# Reading a glycine-rich loop: an antibody against an IrrE N-terminal-like domain

An exposed tyrosine, at the end of a glycine-rich loop, is the landmark of this binding site. It belongs to an IrrE N-terminal-like domain-containing protein from Eubacteriales, and the binder is an antibody Fv with a heavy chain (HC) and a light chain (LC). Structures and binding outcomes alike are computed: presumably reasonable guesses from a prediction model, not measured results.

Target sequence: MNIPEIVRIGGVKYEVRYEEGLNNGTSLAYGHIDYDKTMIRLAPGLQSKQGECKTLLHEILHGVSKHFDLEIENDENTIDALARGLYMVIVDNPEMFGVVPQL

Starting design: VH: QVQLQESGPGLVKPSETLSVTCTVSGGSSSSSIYFWGWIRQPPGKGLEWIGSIFHGGFTIYNPSLKSRVTISVDTSKNQFSLKLSSVTAADTAVYYCARIRTHDNYHRGTITPEGFDHWGQGTLVTVSS VL: DIQMTQSPSTLSASVGDSVTITCRASQSDNIEVAWYQQKPGKAPKLLIYKTSTLQSGVPSRFSGSGSGTEFTLTISSLQPDDFATYYCQQFYNLSFTFGQGTKLEIK

A model of the two together, with the target as the first chain:
């Protein structure tokens, strides 16, 4: 799975960017979604490529949850479990997630 | 057991660049992410964090030193190095390298530095003309 | 400006006493604190991390507590080996910050 420059969530374009020193004050963060700026930020140099892919999926699930006003958006444990599970589904079933025809 | 050993020049002239190398040996840690730090202590004074280097080469520096400091890693030699430019007598100190203990909060997407759990013995670097 | 302020700067006590060293953070975020012991001519030794978790091999007479801006190291039933300098430390905003140290001296 590759890290794209843009992810579309509910018709909104989120830019995907690496940001050094991404943190919440007391801890370094692997990723963050900024709804106001429509941006997903990923920390470079803290994870393997696979870890970065799982982190991106974690932030996408926040975005999806926000778009549909789902309660799980505030539940990091549930979001992370779904991200890890869905990542495994994607890597184990690549033919299901092949190239989508352009419109 | 992880072991850390500093090596440095002992004496550096003012305005030159101070360079210290930390060699990492031993240890069988297999599942922890390890980050490395440089800390100095002027004679008779307290501890001052200089900077740290994280897995993959990400670095952070003490803001008061950031303009003069570079930390790098040589994985082929299990070494990481400190360079401090434009030194003065105020940079005379014992220089320590240390391992950063971290906790990976993977359910929250964060990693938390918890402290320096292994230290080298330190090397004195004197800045004098 | 991120600071850790320790008190007292010097503490005199006798073997068998209990002592408390305090560290105050300049900001009130949910930080955690580490504590170190240092003897003359030696590298610092980690005693406590995450405010209250004892590092492996550290005697149980050492304990840590605190939250917010105020953190303490308590040493109960002082032993001769405990007379040393103690430092607190936090990580916040991409910086490690040490307190200035507390020298614990024999009375």
């Amino acid at each position: 799975m590759n890290i794209p420059e843009i992810v579309r969530i509910g018709g909104v374009k989120y830019e995907v960017r690496y940001e050094e020193g991404l943190n919440n004050g007391t801890s370094l963060a692997y990723g963050h979604i900024d709804y106001d700026k429509t941006m997903i930020r990923l920390a470079p140099g803290l994870q393997s490529k696979q870890g970065e892919c799982k982190t991106l999926l974690h932030e996408i699930l926040h975005g999806v949850s926000k778009h549909f006003d789902l309660e799980i958006e505030n539940d990091e444990n549930t979001i992370d479990a779904l991200a890890r599970g869905l990542y495994m589904v994607i890597v184990d079933n690549p033919e299901m997630f092949g190239v989508v025809p352009q419109l | 057991q992880v072991q850390l050993q500093e090596s440095g020049p002992g004496l550096v002239k003012p305005s030159e660049t101070l360079s210290v190398t930390c060699t990492v040996s031993g240890g069988s840690s297999s599942s922890s992410i390890y980050f490395w730090g440089w800390i100095r202590q002027p004679p008779g004074k307290g501890l001052e964090w200089i900077g740290s280097i994280f897995h993959g080469g990400f670095t952070i520096y003490n803001p008061s030193l950031k303009s003069r400091v570079t930390i790098s890693v040589d994985t082929s030699k299990n070494q990481f190095s400190l360079k401090l430019s434009s030194v003065t007598a105020a940079d005379t100190a014992v220089y320590y390298c240390a391992r950063i203990r971290t906790h990976d909060n993977y359910h929250r997407g964060t990693i938390t530095p918890e402290g320096f759990d292994h230290w080298g013995q330190g090397t004195l670097v004197t800045v004098s003309s | 400006d991120i600071q850790m302020t320790q008190s007292p700067s010097t503490l005199s006590a006798s073997v068998g006493d209990s002592v408390t060293i305090t560290c105050r953070a300049s900001q009130s975020d949910n930080i955690e604190v580490a504590w170190y012991q240092q003897k003359p001519g030696k590298a610092p030794k980690l005693l406590i991390y995450k405010t209250s978790t004892l590092q492996s091999g550290v005697p149980s007479r050492f304990s840590g507590s605190g939250s917010g801006t105020e953190f303490t190291l308590t040493i109960s039933s002082l032993q001769p080996d405990d007379f040393a300098t103690y430092y607190c430390q936090q990580f916040y905003n991409l910086s490690f910050t040490f307190g200035q140290g507390t020298k614990l001296e024999i009375k």

Numbering is sequential along each chain. The tyrosine is Y30. In the starting model, HC D104 hydrogen-bonded to it and packed against it, while HC I111 lay across Y30 and L28. The light chain covered G21 to T26, and HC F54 sat on L28 and L46. Each candidate below changed the working design, meaning the best one so far.

## 1. HC D104V + HC G109W

Both mutations sat in CDR-H3. D104 held Y30 by a hydrogen bond and packing; G109 offered it only a backbone hydrogen bond. The predicted binding outcome for the pair, compared with the working design, was a loss, so the starting design stayed. W109 kept the backbone bond and packed on Y30, T55, H58 and D80, but V104 merely grazed Y30. Valine cannot replace aspartate's hydrogen bond, which may have outweighed the tryptophan's added surface.

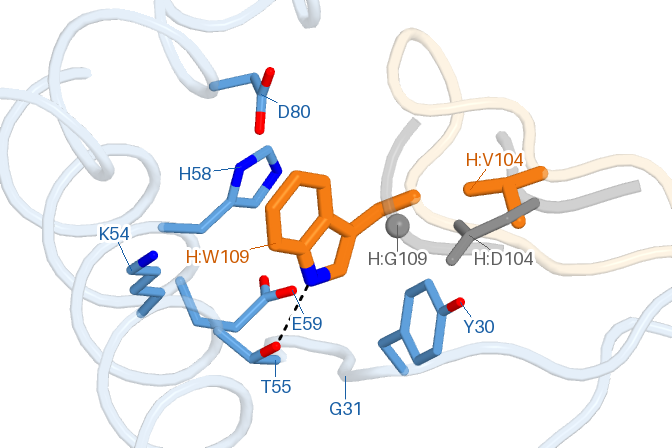
HC D104V and HC G109W beside target residues Y30, T55, H58 and D80, with old side chains gray, new ones orange and target residues blue. In every panel, a dashed line is a polar contact in that particular model; the text counts only contacts that most of the models share.

## 2. HC H55Q + LC N93Q

HC H55, in CDR-H2, had no steady target contact. LC N93, in CDR-L3, made a backbone-to-backbone hydrogen bond with G25. For this variant, binding to the target probably persisted unchanged, and the working design was kept. Q55 only brushed G45 and L46, and Q93 retained the bond to G25. Since that bond uses the backbone, the longer side chain may simply have mattered little.

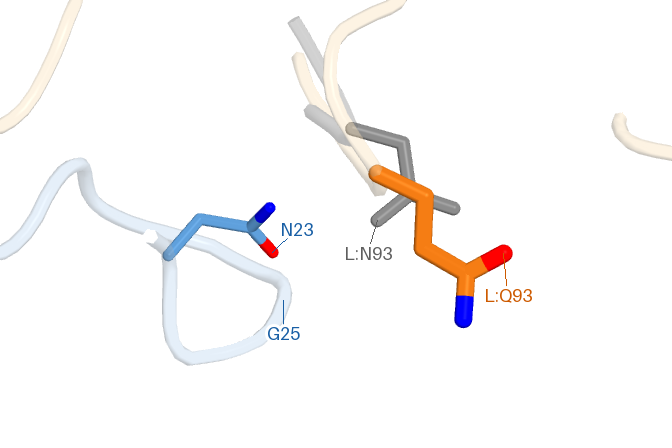
LC N93Q near target residues N23 and G25.

## 3. HC F58V + LC N30Q

HC F58, in CDR-H2, packed on E20 and G21; LC N30, in CDR-L1, grazed T26. In the modelled variant, the interaction with the target was preserved, with no gain to carry forward. V58 touched E20, G21 and P44 only lightly, and Q30 still grazed T26. HC Y106 newly packed on R84, which may have offset the contact lost with the smaller valine.

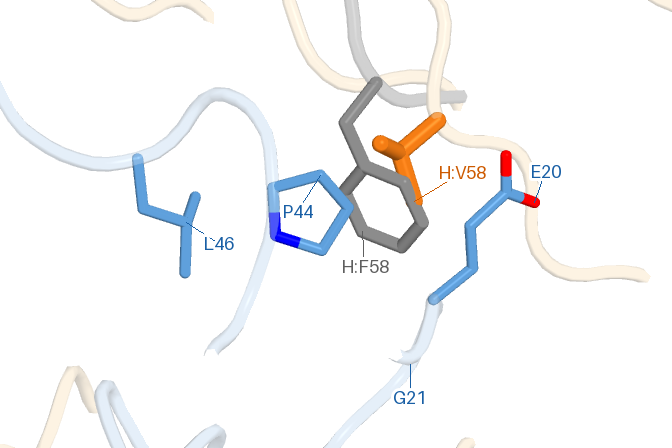
HC F58V near target residues E20, G21, P44 and L46.

## 4. HC D104A + HC T112L + LC L94I

D104 bonded to and packed on Y30, T112 hydrogen-bonded to S27, and LC L94 packed on G21 and N23. With all three mutations applied, binding was predicted to go down sharply, and the working design did not change. The model could not place this complex with confidence, so there are no new contacts to read. Alanine and leucine both lack the polar groups of the residues they replaced, a plausible part of the problem, but the trio cannot be untangled.

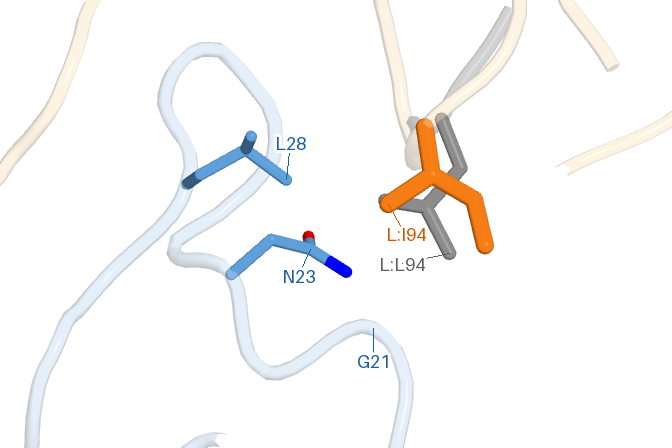
LC L94I near target residues G21, N23 and L28.

## 5. HC H55T + HC Y106R + HC I111V

H55 had no steady contact, and Y106 skimmed K54 and D80. I111 packed on L28 and Y30 and shared a backbone hydrogen bond with L28. Against the target, this form was predicted to perform on a par with the working design, which was retained. V111 kept all of I111's contacts, R106 just skimmed D80, and T55 remained idle. Valine is smaller than isoleucine but equally greasy, which probably explains the preserved packing.

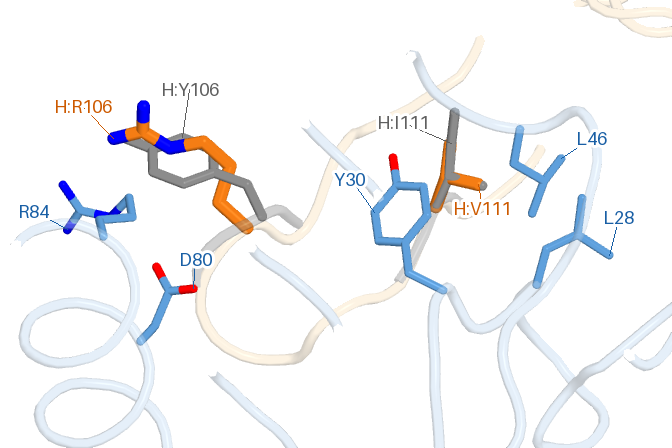
HC I111V and HC Y106R near target residues L28, Y30, D80 and R84.

## 6. HC G56R + HC G109Q

G56, in CDR-H2, barely met G45, and G109 gave Y30 its backbone hydrogen bond. The predicted binding outcome for the pair, relative to the working design, was a gain, and both mutations were carried forward. R56 packed on G45, Q47 and S48. Q109 kept the backbone bond, packed on Y30, T55 and H58, and hydrogen-bonded to T55. Two glycines had become long polar side chains suited to a polar surface, though neither can be credited alone.

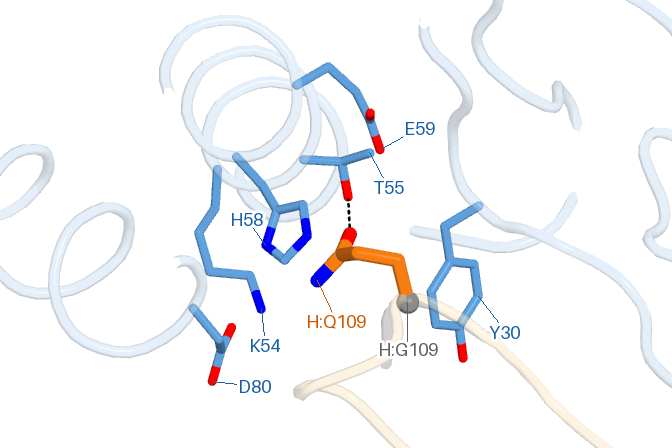
HC G109Q near target residues Y30, T55, H58 and D80.

## 7. LC D29N + LC F91D + LC L94M

D29 only grazed T26, F91 packed on T26, and L94 packed on G21 and N23. For this variant, binding to the target probably deteriorated, and by a wide margin; the working design stood. Again the model gave no trustworthy placement, so the contacts cannot explain the result. Losing the broad aromatic ring at position 91 is one possible cause among three changes.

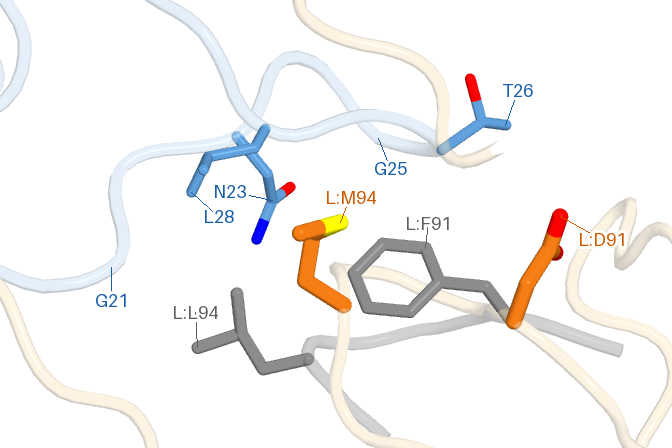
LC L94M and LC F91D near target residues G21, N23, G25 and T26.

## 8. HC F58L + HC H107P + LC L94N

By now F58 packed on G21, L28, G45 and L46. H107 packed on N77 and D80 and hydrogen-bonded to D80, while L94 still covered G21 and N23. In the modelled variant, the interaction with the target was strengthened, and all three mutations joined the working design. L58 kept L28, G45 and L46 and added a backbone bond with G45. P107 packed on E76, N77 and D80, while Y106 picked up a hydrogen bond to D80. N94's side chain bonded to the backbone of G21, a polar match that may have helped within the trio.

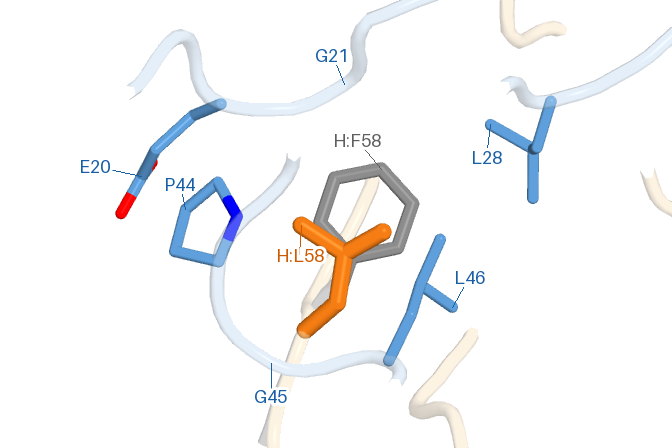
HC F58L near target residues G21, L28, G45 and L46.

## 9. HC G57T + HC I111V + LC N30V

G57 brushed G45, I111 held L28 and Y30, and N30 grazed T26. With these mutations applied, binding was predicted to go down, so the working design was unchanged. V111 again kept its contacts, and V30 still grazed T26. T57 formed a backbone bond with G45, but L58 lost its own, and R56 no longer packed on G45 or L46. Threonine's added bulk may have disturbed its neighbors.

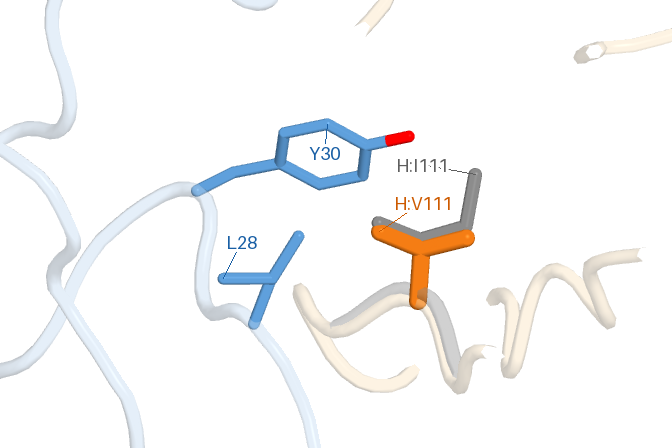
HC I111V near target residues L28 and Y30.

## 10. HC T112L + LC N30A

T112 hydrogen-bonded to S27, and N30 grazed T26. Against the target, this form was predicted to perform worse than the working design, which remained in place. L112 only skimmed T26 and S27, and A30 still grazed T26. Leucine cannot make threonine's hydrogen bond, a likely contributor. Elsewhere, Y106 lost its bond to D80 and R56 its backbone bond with G45.

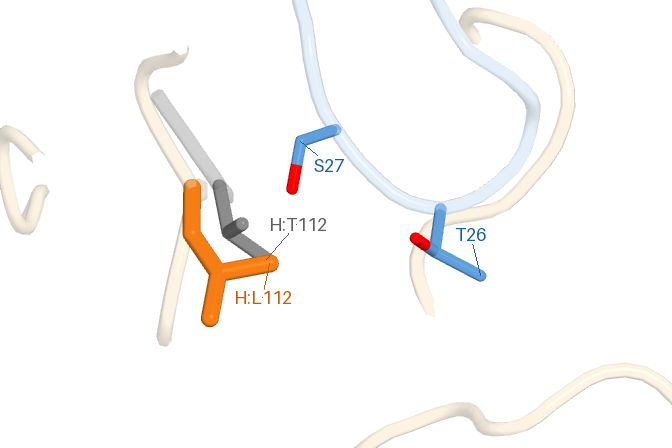
HC T112L near target residues T26 and S27.

## 11. HC G57H + HC L58M

G57 brushed G45; L58 packed on L28, G45 and L46 and shared a backbone bond with G45. The predicted binding outcome for the pair, against the working design, was a loss, and neither mutation was kept. H57 packed on G45, but M58 held only L28 and L46, and R56 lost its packing on L46, Q47 and S48. The bulkier histidine may have crowded the arginine.

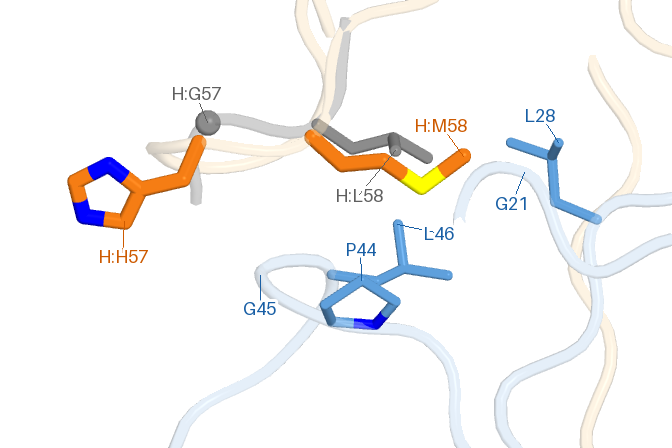
HC L58M and HC G57H near target residues L28, P44, G45 and L46.

## 12. HC N105V + LC F91L

N105, in CDR-H3, brushed S27, while F91 packed on T26. For this variant, binding to the target probably deteriorated badly, leaving the working design as it was. No dependable pose emerged, so the contacts give no explanation. Leucine is greasy but lacks phenylalanine's aromatic ring, which may have mattered; N105V could equally be responsible.

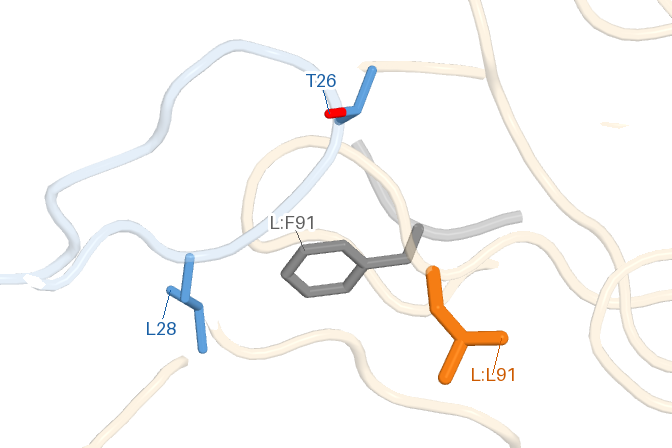
LC F91L near target residues T26 and L28.

## 13. HC F35Q + HC R56G + LC N94D

F35, in CDR-H1, had no steady contact. R56 packed on G45, L46, Q47 and S48 and had a backbone bond with G45, while N94 bonded to G21's backbone and packed on G21 and N23. In the modelled variant, the interaction with the target was greatly weakened, and the working design was kept. G56 only skimmed G45 and Q47; D94 packed on G21 and bonded to N23. Removing arginine's long side chain probably cost contact, though three changes came together.

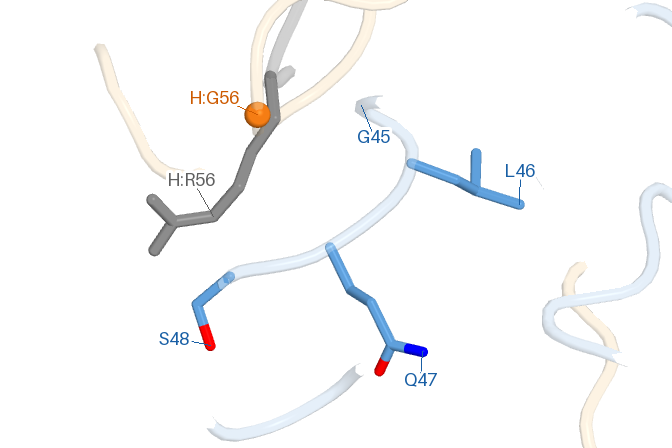
HC R56G near target residues G45, L46, Q47 and S48.

## 14. LC D29S + LC N93G

D29 grazed T26, and N93 held G25 through its backbone. With both mutations applied, binding was predicted to stay flat, so the working design did not move. S29 still grazed T26, and G93 kept the backbone bond despite having no side chain. That fits a position where the backbone does the work.

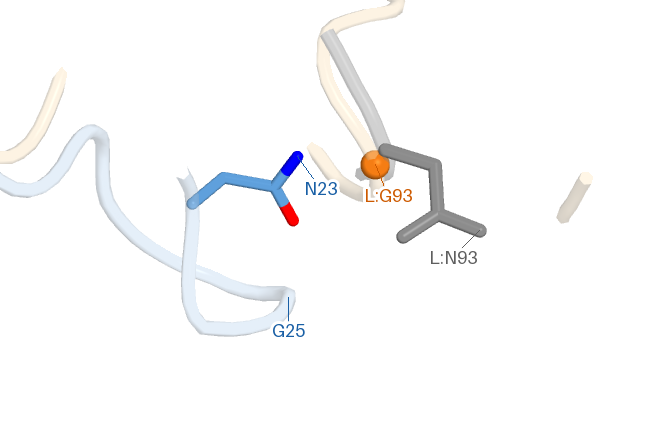
LC N93G near target residues N23 and G25.

## 15. HC Y106R + LC D29A

Y106 packed on and hydrogen-bonded to D80; D29 grazed T26. Against the target, this form was predicted to perform better than the working design, and both mutations were adopted. R106 gave up D80, packed on Y30 and hydrogen-bonded to Q47, while D104 regained its packing on Y30. A29 still only grazed T26. Arginine's long, polar side chain may suit this spot now, although Y106R brought no gain in its earlier combination.

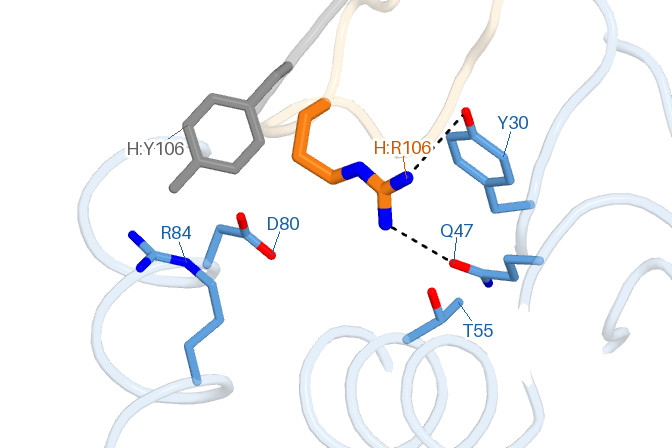
HC Y106R near target residues Y30, Q47, T55 and D80.

## The final design

This last working design was the best overall, and was predicted to bind far better than the start.

Final design: VH: QVQLQESGPGLVKPSETLSVTCTVSGGSSSSSIYFWGWIRQPPGKGLEWIGSIFHRGLTIYNPSLKSRVTISVDTSKNQFSLKLSSVTAADTAVYYCARIRTHDNRPRQTITPEGFDHWGQGTLVTVSS VL: DIQMTQSPSTLSASVGDSVTITCRASQSANIEVAWYQQKPGKAPKLLIYKTSTLQSGVPSRFSGSGSGTEFTLTISSLQPDDFATYYCQQFYNNSFTFGQGTKLEIK

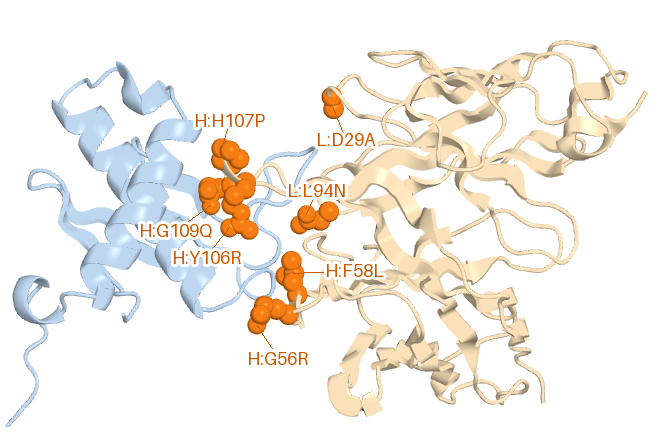
The whole final complex, with the target pale blue, the binder pale orange and the side chains that differ from the start as orange spheres.

## What this target wants from a binder

The predictions favor a CDR-H3 that surrounds Y30. Aspartate at HC 104 supplies a hydrogen bond and packing, and both combinations that removed it fared worse. Glutamine at HC 109 reaches Y30, T55, H58 and D80; it arrived in a winning pair, whereas tryptophan there came in a losing one. HC 111 needs a greasy side chain, and valine kept isoleucine's contacts. HC 112 favors a small hydrogen-bonding residue for S27, since leucine appeared only in losing combinations.

Around G45 to S48, a long arginine at HC 56 and a leucine at HC 58 look favorable, with HC 57 best left as glycine. On the light chain, the predictions favor an aromatic residue at 91 against T26 and asparagine at 94 for G21 and N23. Position 93 mainly needs its backbone near G25. The main things to avoid are trading hydrogen-bonding side chains for greasy ones and adding bulk beside R56. Most mutations were tested together, so these remain leanings, and only experiment can show whether the design binds.